Our target is a putative auto-transporter adhesin head GIN domain-containing protein from Vibrio, possibly just one domain of it. The site consists mostly of beta strands, which offer backbone hydrogen bonds and hydrophobic side chains, with loops alongside.

Here is the target: MVARGESSGSVKGVNKELDALKYSCSNGKFEISTKAKVAIKDGYMFELANGSLTKLTLNGAQKVEITELAAKNFHLAVNGAGKSSLLGQVEHLSVSLNGAAQVDASALESQTGKVKVNGSGLVRLNVSSELNAKVNGSGRIEYIGEPKSLEAKVNGVGSISLMQ

And here is our starting minibinder, 91 residues long: HVVRIPVPFLPQGEAMIKFIKMLDEFKKEIKDLSKEEKEEKVEEFKEEVEEKFKDELDAKEMEAALGQITGVLNEGDDENELVINNYSANN

Computed backbone of the complex, before any changes:
């Protein structure tokens, strides 16, 4: 497995599959795209310098797992489909989900959470102090914890509920 | 410490790949517009995509496509950001 091109991190994968990547880096934004390819069996591993990542944006359909996330502020934007899992701890979590994806951040200990779901997707999260949650459409936001401050709005037939 | 992010990419059907190509061109067309102009173009593009792909994408695929269009409005010049775009197709 060979790492290729990087600005603040590295990517690993099967050699032939690495050639299917396009990337750019500017102003602290590292953008990686696959070309139109099929039969990617093993996917990719992205390794980033600790403390250099405050936002992850996923476009299209992926499965993502981040273990040992440690940050003060972290933003996840998911646009499309797929499943994401976040584990670790942050002070402030923000999640924007547009589409039909699933985000499981129930094992990510967060003090505050701000979550917006547009469409039919699902976000699960774990908040201890404050939750601001909004669903537009038929999606769901499920939370763990006993936040003292809770603001929840649902436009449509979705739900925001305690996960037990 | 490094943060490790394993990303298995999910295969996507032919119609979704066609949509993604349209989305890439759309992004280029609106790149330099104001926020208000981008919002207007995004709504117009959603209507175009709904009409063009209504018989080619199922309900979940359509929601995912419309979600990707909405996501264009959230792409800024934020620092310390990783953006991952999956354009992989089925065999």
């Amino acid at each position: 497995m060979v790492a290729r091109g990087e600005s603040s991190g590295s990517v690993k994968g099967v050699n032939k599959e690495l050639d299917a990547l396009k990337y750019s880096c500017s102003n602290g934004k590292f953008e990686i795209s696959t070309k139109a390819k099929v039969a990617i069996k093993d996917g990719y591993m992205f390794e980033l310098a600790n403390g250099s990542l405050t936002k992850l944006t996923l476009n299209g359909a992926q499965k993502v797992e981040i273990t040992e996330l440690a940050a003060k502020n972290f933003h996840l934007a998911v646009n499309g489909a797929g499943k994401s899992s976040l584990l670790g701890q942050v002070e402030h979590l923000s999640v924007s989900l547009n589409g039909a994806a699933q985000v499981d951040a129930s094992a990510l200990e967060s003090q505050t959470g701000k979550v917006k779901v547009n469409g039919s997707g699902l976000v699960r999260l774990n908040v201890s102090s404050e939750l601001n949650a909004k669903v537009n459409g038929s999606g769901r936001i499920e939370y763990i914890g006993e936040p003292k401050s809770l603001e929840a709005k649902v436009n449509g037939v979705g739900s925001i509920s305690l996960m037990q | 410490h490094v943060v490790r992010i394993p990303v298995p990419f999910l295969p996507q059907g032919e119609a979704m790949i066609k949509f993604i190509k349209m989305l890439d061109e759309f992004k280029k067309e609106i790149k330099d517009l104001s926020k208000e102009e981008k919002e207007e173009k995004v709504e117009e593009f959603k209507e175009e995509v709904e009409e063009k792909f209504k018989d080619e994408l199922d309900a979940k695929e359509m929601e995912a496509a419309l979600g990707q269009i909405t996501g264009v409005l959230n792409e800024g010049d934020d620092e310390n950001e990783l953006v991952i775009n999956n354009y992989s197709a089925n065999n």

The binder pairs two strands with the target's and rests its third helix nearby. All structures and binding effects here are computed, not measured. Each variant changes the binder and is compared with the baseline, the best design so far.

Looking at p.Val3Pro, the predicted binding verdict is strongly unfavorable. Val3, in the binder's first strand, shares a backbone hydrogen bond with target Leu48, whereas the variant cannot be placed reliably. Proline lacks an amide hydrogen and may disturb the strand pairing in this particular baseline. We keep valine.

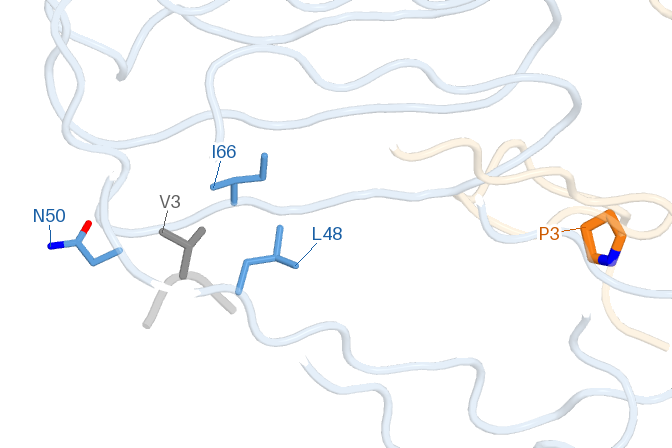
Here p.Val3Pro is laid onto the earlier pose, with the old side chain gray, the new one orange, and target Leu48, Asn50 and Ile66 blue. In every panel, a dashed line is a polar contact in that particular model; the text counts only contacts that most of the models share.

With p.Glu81His and p.Asn85Gln together, predicted binding stays put. Both lie in the binder's second strand. His81 preserves glutamate's hydrogen bonds and adds packing against target Lys29, Leu56 and Thr57. Gln85 rests against target Ser33 and Asn59, but loses asparagine's hydrogen bonds to them and to Glu31 and Thr34. Gains and losses may cancel, and neither change is kept.

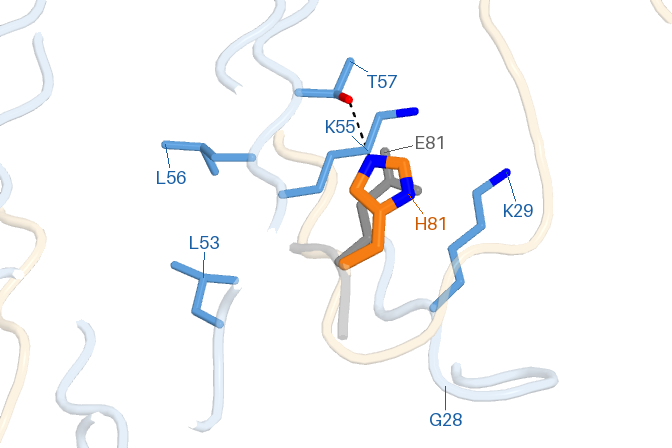
We see p.Glu81His among target Lys29, Lys55, Leu56 and Thr57.

The variant combining p.Asn74Gln and p.Asn85Gln is predicted to be affinity-enhancing. On the binder's third helix, Gln74 retains the hydrogen bond to target Lys55 and adds one to Asn98, plausibly through its longer reach. Binder Gln85 this time keeps a hydrogen bond to target Asn59. Neither change is tested alone, so the credit belongs to the pair, and both enter the baseline.

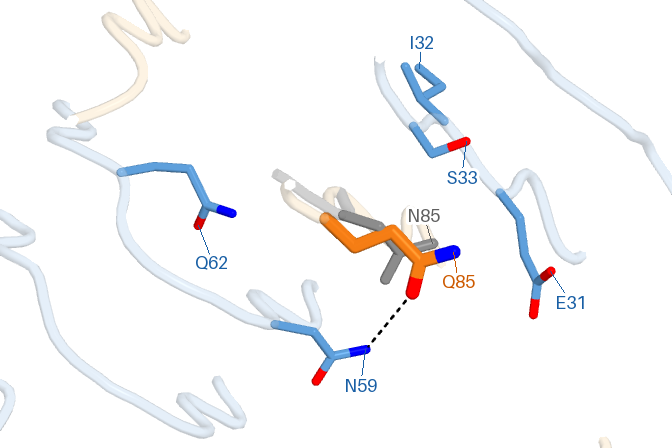
This is p.Asn85Gln beside target Glu31, Ile32, Ser33 and Asn59.

Applied to the baseline, p.His1Met is binding-neutral in the prediction. The binder's first residue moves its backbone hydrogen bond from target Asn50 to Leu48 and settles among hydrophobic target residues, including Leu53, Ile66 and Leu69. But the neighboring strand pairing shifts, and binder Arg4 loses its salt bridge to target Glu47, perhaps offsetting the gain. Histidine stays.

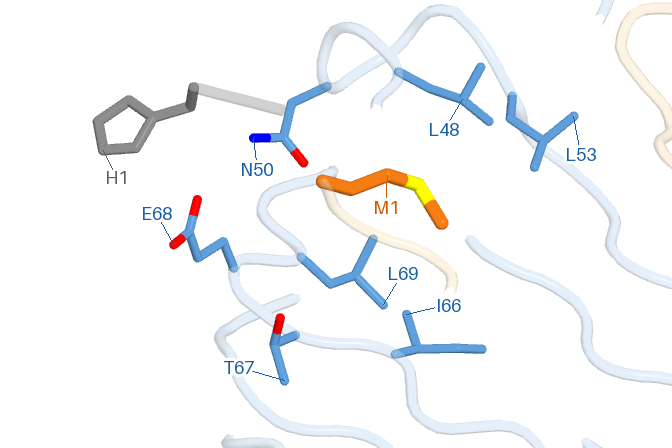
With the old binder laid onto the new pose, p.His1Met appears near target Leu48, Asn50, Leu53 and Ile66.

For p.Glu63Gly, the computed verdict on binding is strongly unfavorable. Glu63, on the binder's third helix, lies against target Gly99, Gly119 and Ser120 and hydrogen-bonds to that serine. With glycine, no trustworthy complex emerges. Removing the side chain erases those contacts, but glycine might also loosen the helix itself. We keep glutamate.

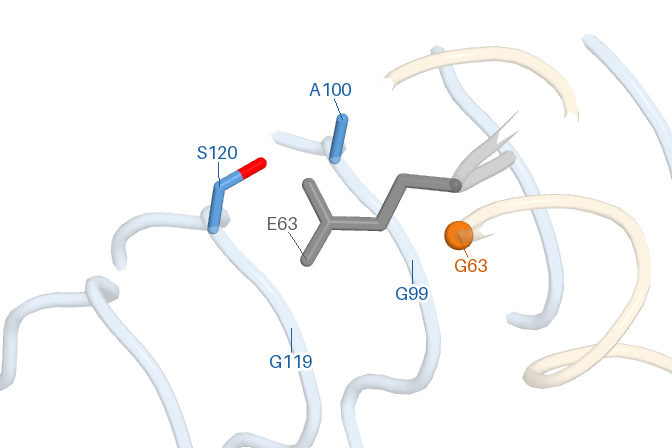
Here p.Glu63Gly is shown with target Gly99, Ala100, Gly119 and Ser120.

What happens to predicted binding with p.Ile84His is that it drops sharply. Ile84, in the binder's second strand, nestles against target Phe46, Leu56, Leu58 and Gln62 while its backbone pairs with Thr57 and Asn59. The variant has no dependable placement, probably because a polar ring suits this largely hydrophobic patch poorly. Isoleucine stays.

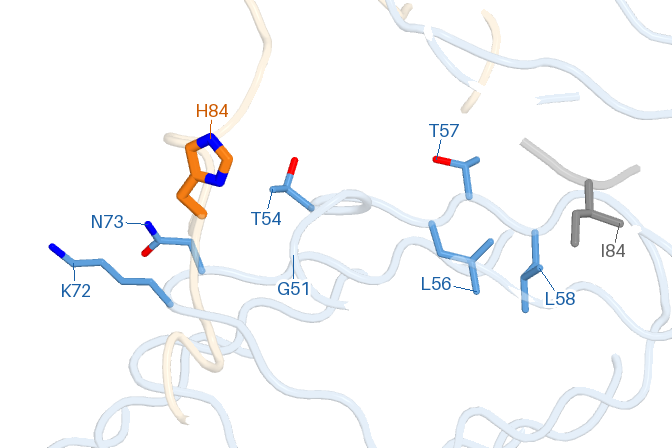
Laid onto the earlier pose, p.Ile84His is drawn with target Leu56, Thr57 and Leu58.

The variant carrying p.Glu81Arg and p.Tyr87Leu is modelled as strongly affinity-lowering. Binder Glu81 forms a salt bridge with target Lys55, while binder Tyr87, in a loop, only grazes target Ser33 through Ala36. Reversing the charge beside a lysine is a plausible problem, but with paired changes and no reliable structure we cannot assign blame. Both are dropped.

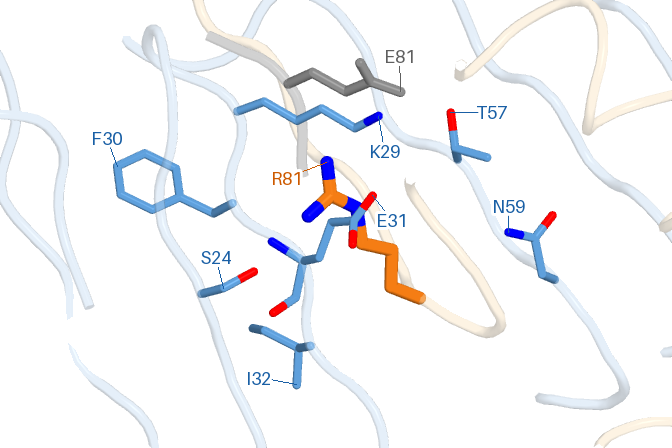
Laid onto the earlier pose, p.Glu81Arg appears with target Lys29, Phe30, Glu31 and Thr57.

Applied to the baseline, p.Pro6Ile is predicted to favor binding. Proline, in the binder's first strand, touches target Met45 and Glu65. Isoleucine keeps the Met45 contact and forms a backbone hydrogen bond with Glu65. Its amide hydrogen and strand-friendly branched side chain probably help, and we carry it forward.

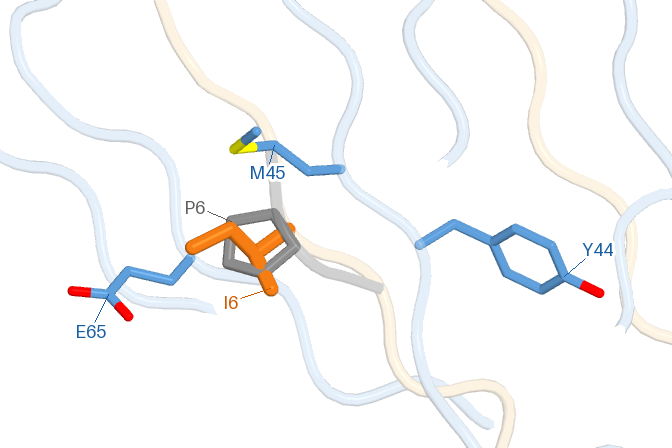
We see p.Pro6Ile beside target Tyr44, Met45 and Glu65.

Looking at p.Glu79Leu, the predicted binding verdict is unfavorable. This binder loop position makes the same backbone hydrogen bond to target Thr54 either way, so its own contacts don't explain the result. Farther off, binder Phe9 loses touch with target Leu21. Glutamate stays.

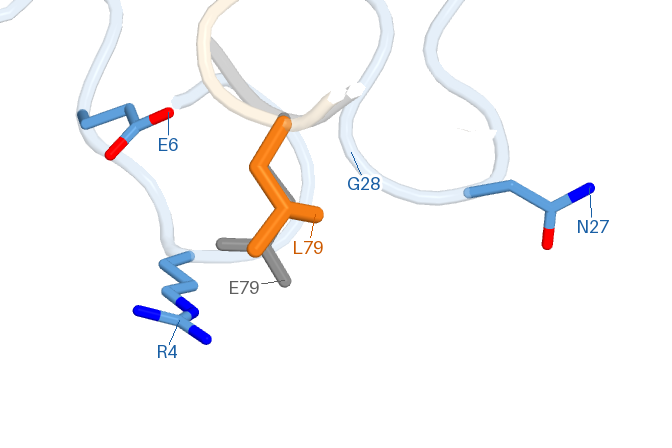
This is p.Glu79Leu with target Arg4, Glu6, Asn27 and Gly28.

With p.Gln85Ile, computed binding goes down. The binder's second strand still pairs with target Ile32 and Thr34, and isoleucine lies against target Glu31 and Ser33. However, it cannot make glutamine's hydrogen bond to target Asn59, which suggests that this polar neighborhood prefers an amide side chain. We keep glutamine.

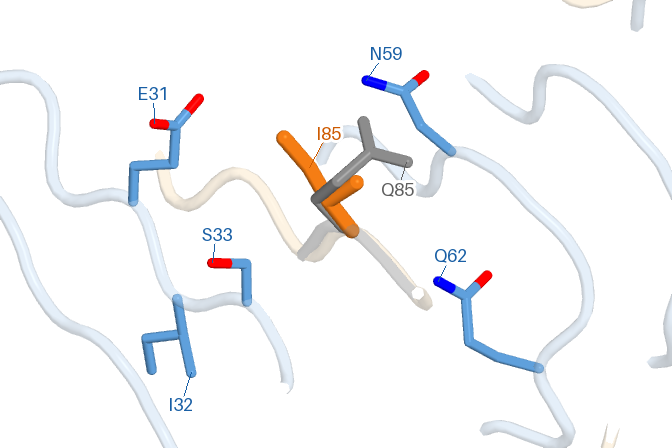
Here p.Gln85Ile sits among target Glu31, Ile32, Ser33 and Asn59.

Variant p.Pro8Glu is predicted to be affinity-enhancing. In the baseline, this first-strand proline simply leans on target Lys63, whereas glutamate makes a backbone hydrogen bond with it. You might expect a salt bridge, but none appears, so better strand pairing is the likelier explanation. Glu8 joins the baseline.

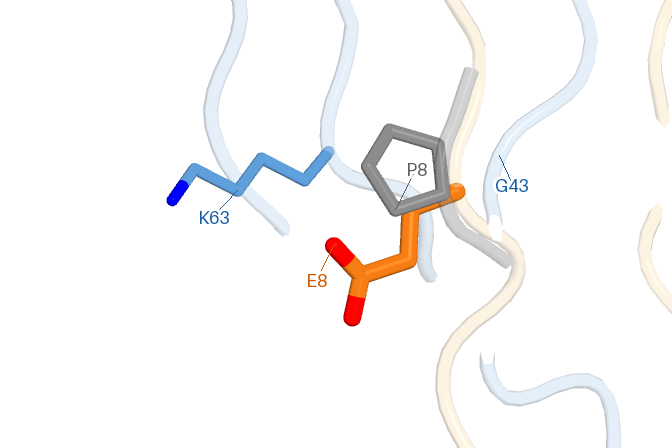
We see p.Pro8Glu next to target Gly43 and Lys63.

Applied to this newer baseline, p.Val3Pro is computed to be binding-neutral. Proline gives up the backbone hydrogen bond to target Leu48 but retains contact with Leu69. Remember how costly the same change is in the starting design. Perhaps the strand, with its prolines at positions 6 and 8 replaced, can now afford a looser end. Valine stays nonetheless.

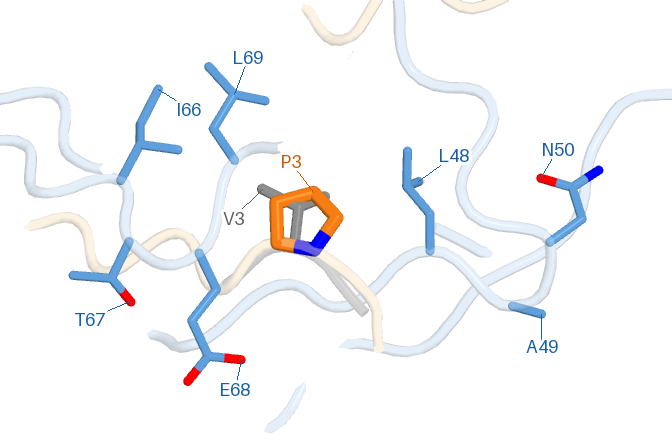
This is p.Val3Pro with target Leu48, Ile66, Glu68 and Leu69.

For p.Glu63Gln, the predicted binding verdict is neutral. Glutamine loses the hydrogen bonding to target Ser120 and only brushes the surrounding target loops. Those contacts therefore seem dispensable here, which suggests that glycine's cost has more to do with helix stability, although the baselines differ. We stay with glutamate.

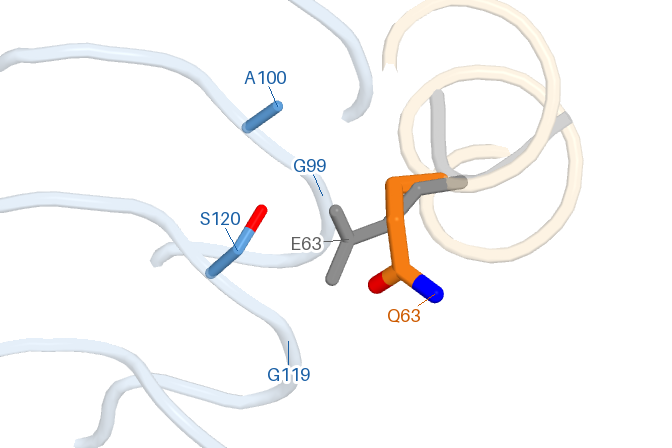
Here p.Glu63Gln is drawn with target Gly99, Ala100, Gly119 and Ser120.

What happens to modelled binding with p.Phe9Trp is that it holds about steady. Phe9, ending the binder's first strand, fits against target Leu21, Thr34, Ile40, Tyr44 and Gln62. Tryptophan keeps these contacts, reaches target Ile32 and adds a backbone hydrogen bond with Ile40. The pocket apparently accepts a larger ring without rewarding it, and phenylalanine stays.

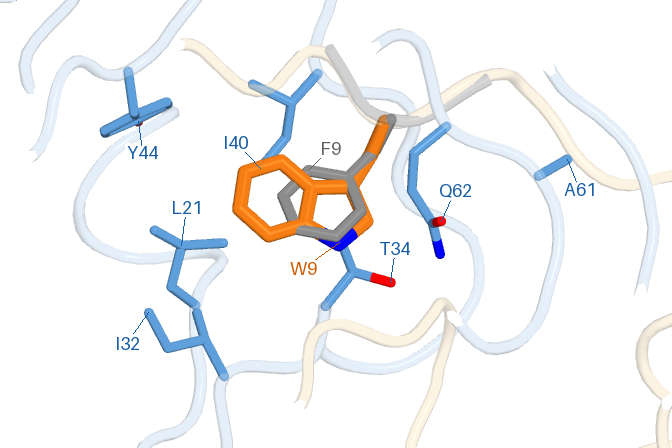
We see p.Phe9Trp among target Leu21, Ile32, Ile40 and Tyr44.

Variant p.Ile5Lys is predicted to be strongly affinity-lowering. Ile5, midway along the binder's first strand, contacts target Phe46 and Ile66 and pairs with the Phe46 backbone. Lysine loses that pairing and lies against target Leu48, Leu53 and Ile66. Placing a charge among these hydrophobic side chains is probably costly, and we keep isoleucine.

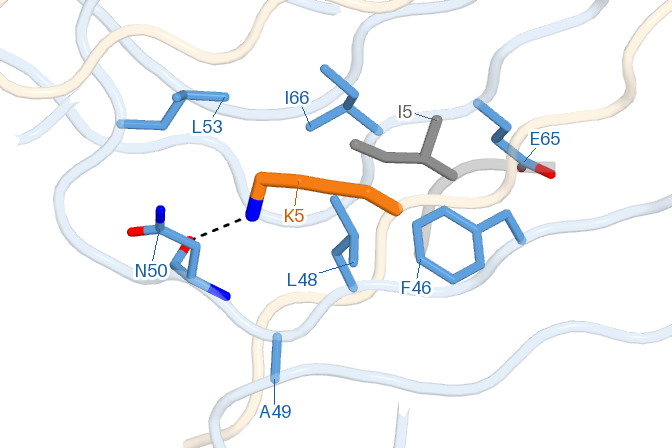
This is p.Ile5Lys beside target Phe46, Leu48, Leu53 and Ile66.

The best design overall carries p.Pro6Ile, p.Pro8Glu, p.Asn74Gln and p.Asn85Gln. It is predicted to bind far better than the start, and its interface is modelled with confidence.

Here is its sequence: HVVRIIVEFLPQGEAMIKFIKMLDEFKKEIKDLSKEEKEEKVEEFKEEVEEKFKDELDAKEMEAALGQITGVLQEGDDENELVIQNYSANN

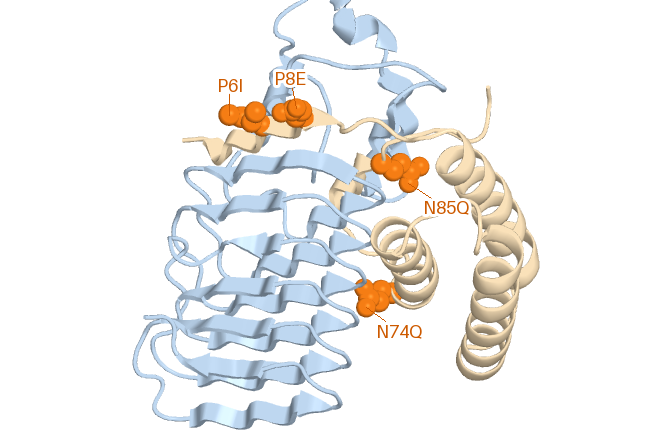
The whole final complex shows the target in pale blue and the binder in pale orange, with side chains that differ from the start as orange spheres.

So what does this target want? The predictions favor two well-paired binder strands, around positions 2 to 9 and 81 to 85. They favor hydrophobic side chains at 5 and 84, facing target Phe46 and its neighbors, and accept either phenylalanine or tryptophan at 9. At binder positions 6 and 8, they prefer residues with a backbone free to hydrogen-bond. Glutamines at 74 and 85 are favored as a pair, reaching target Asn98 and Asn59. Glutamate is preferred to leucine at binder position 79, while either glutamate or glutamine serves at 63.

As for what to avoid in the binder, the predictions argue against lysine at 5, histidine at 84, glycine at 63, isoleucine at 85, and arginine at 81 combined with leucine at 87. They also advise caution with proline at 3, whose cost seems to depend on how well the rest of its strand is paired.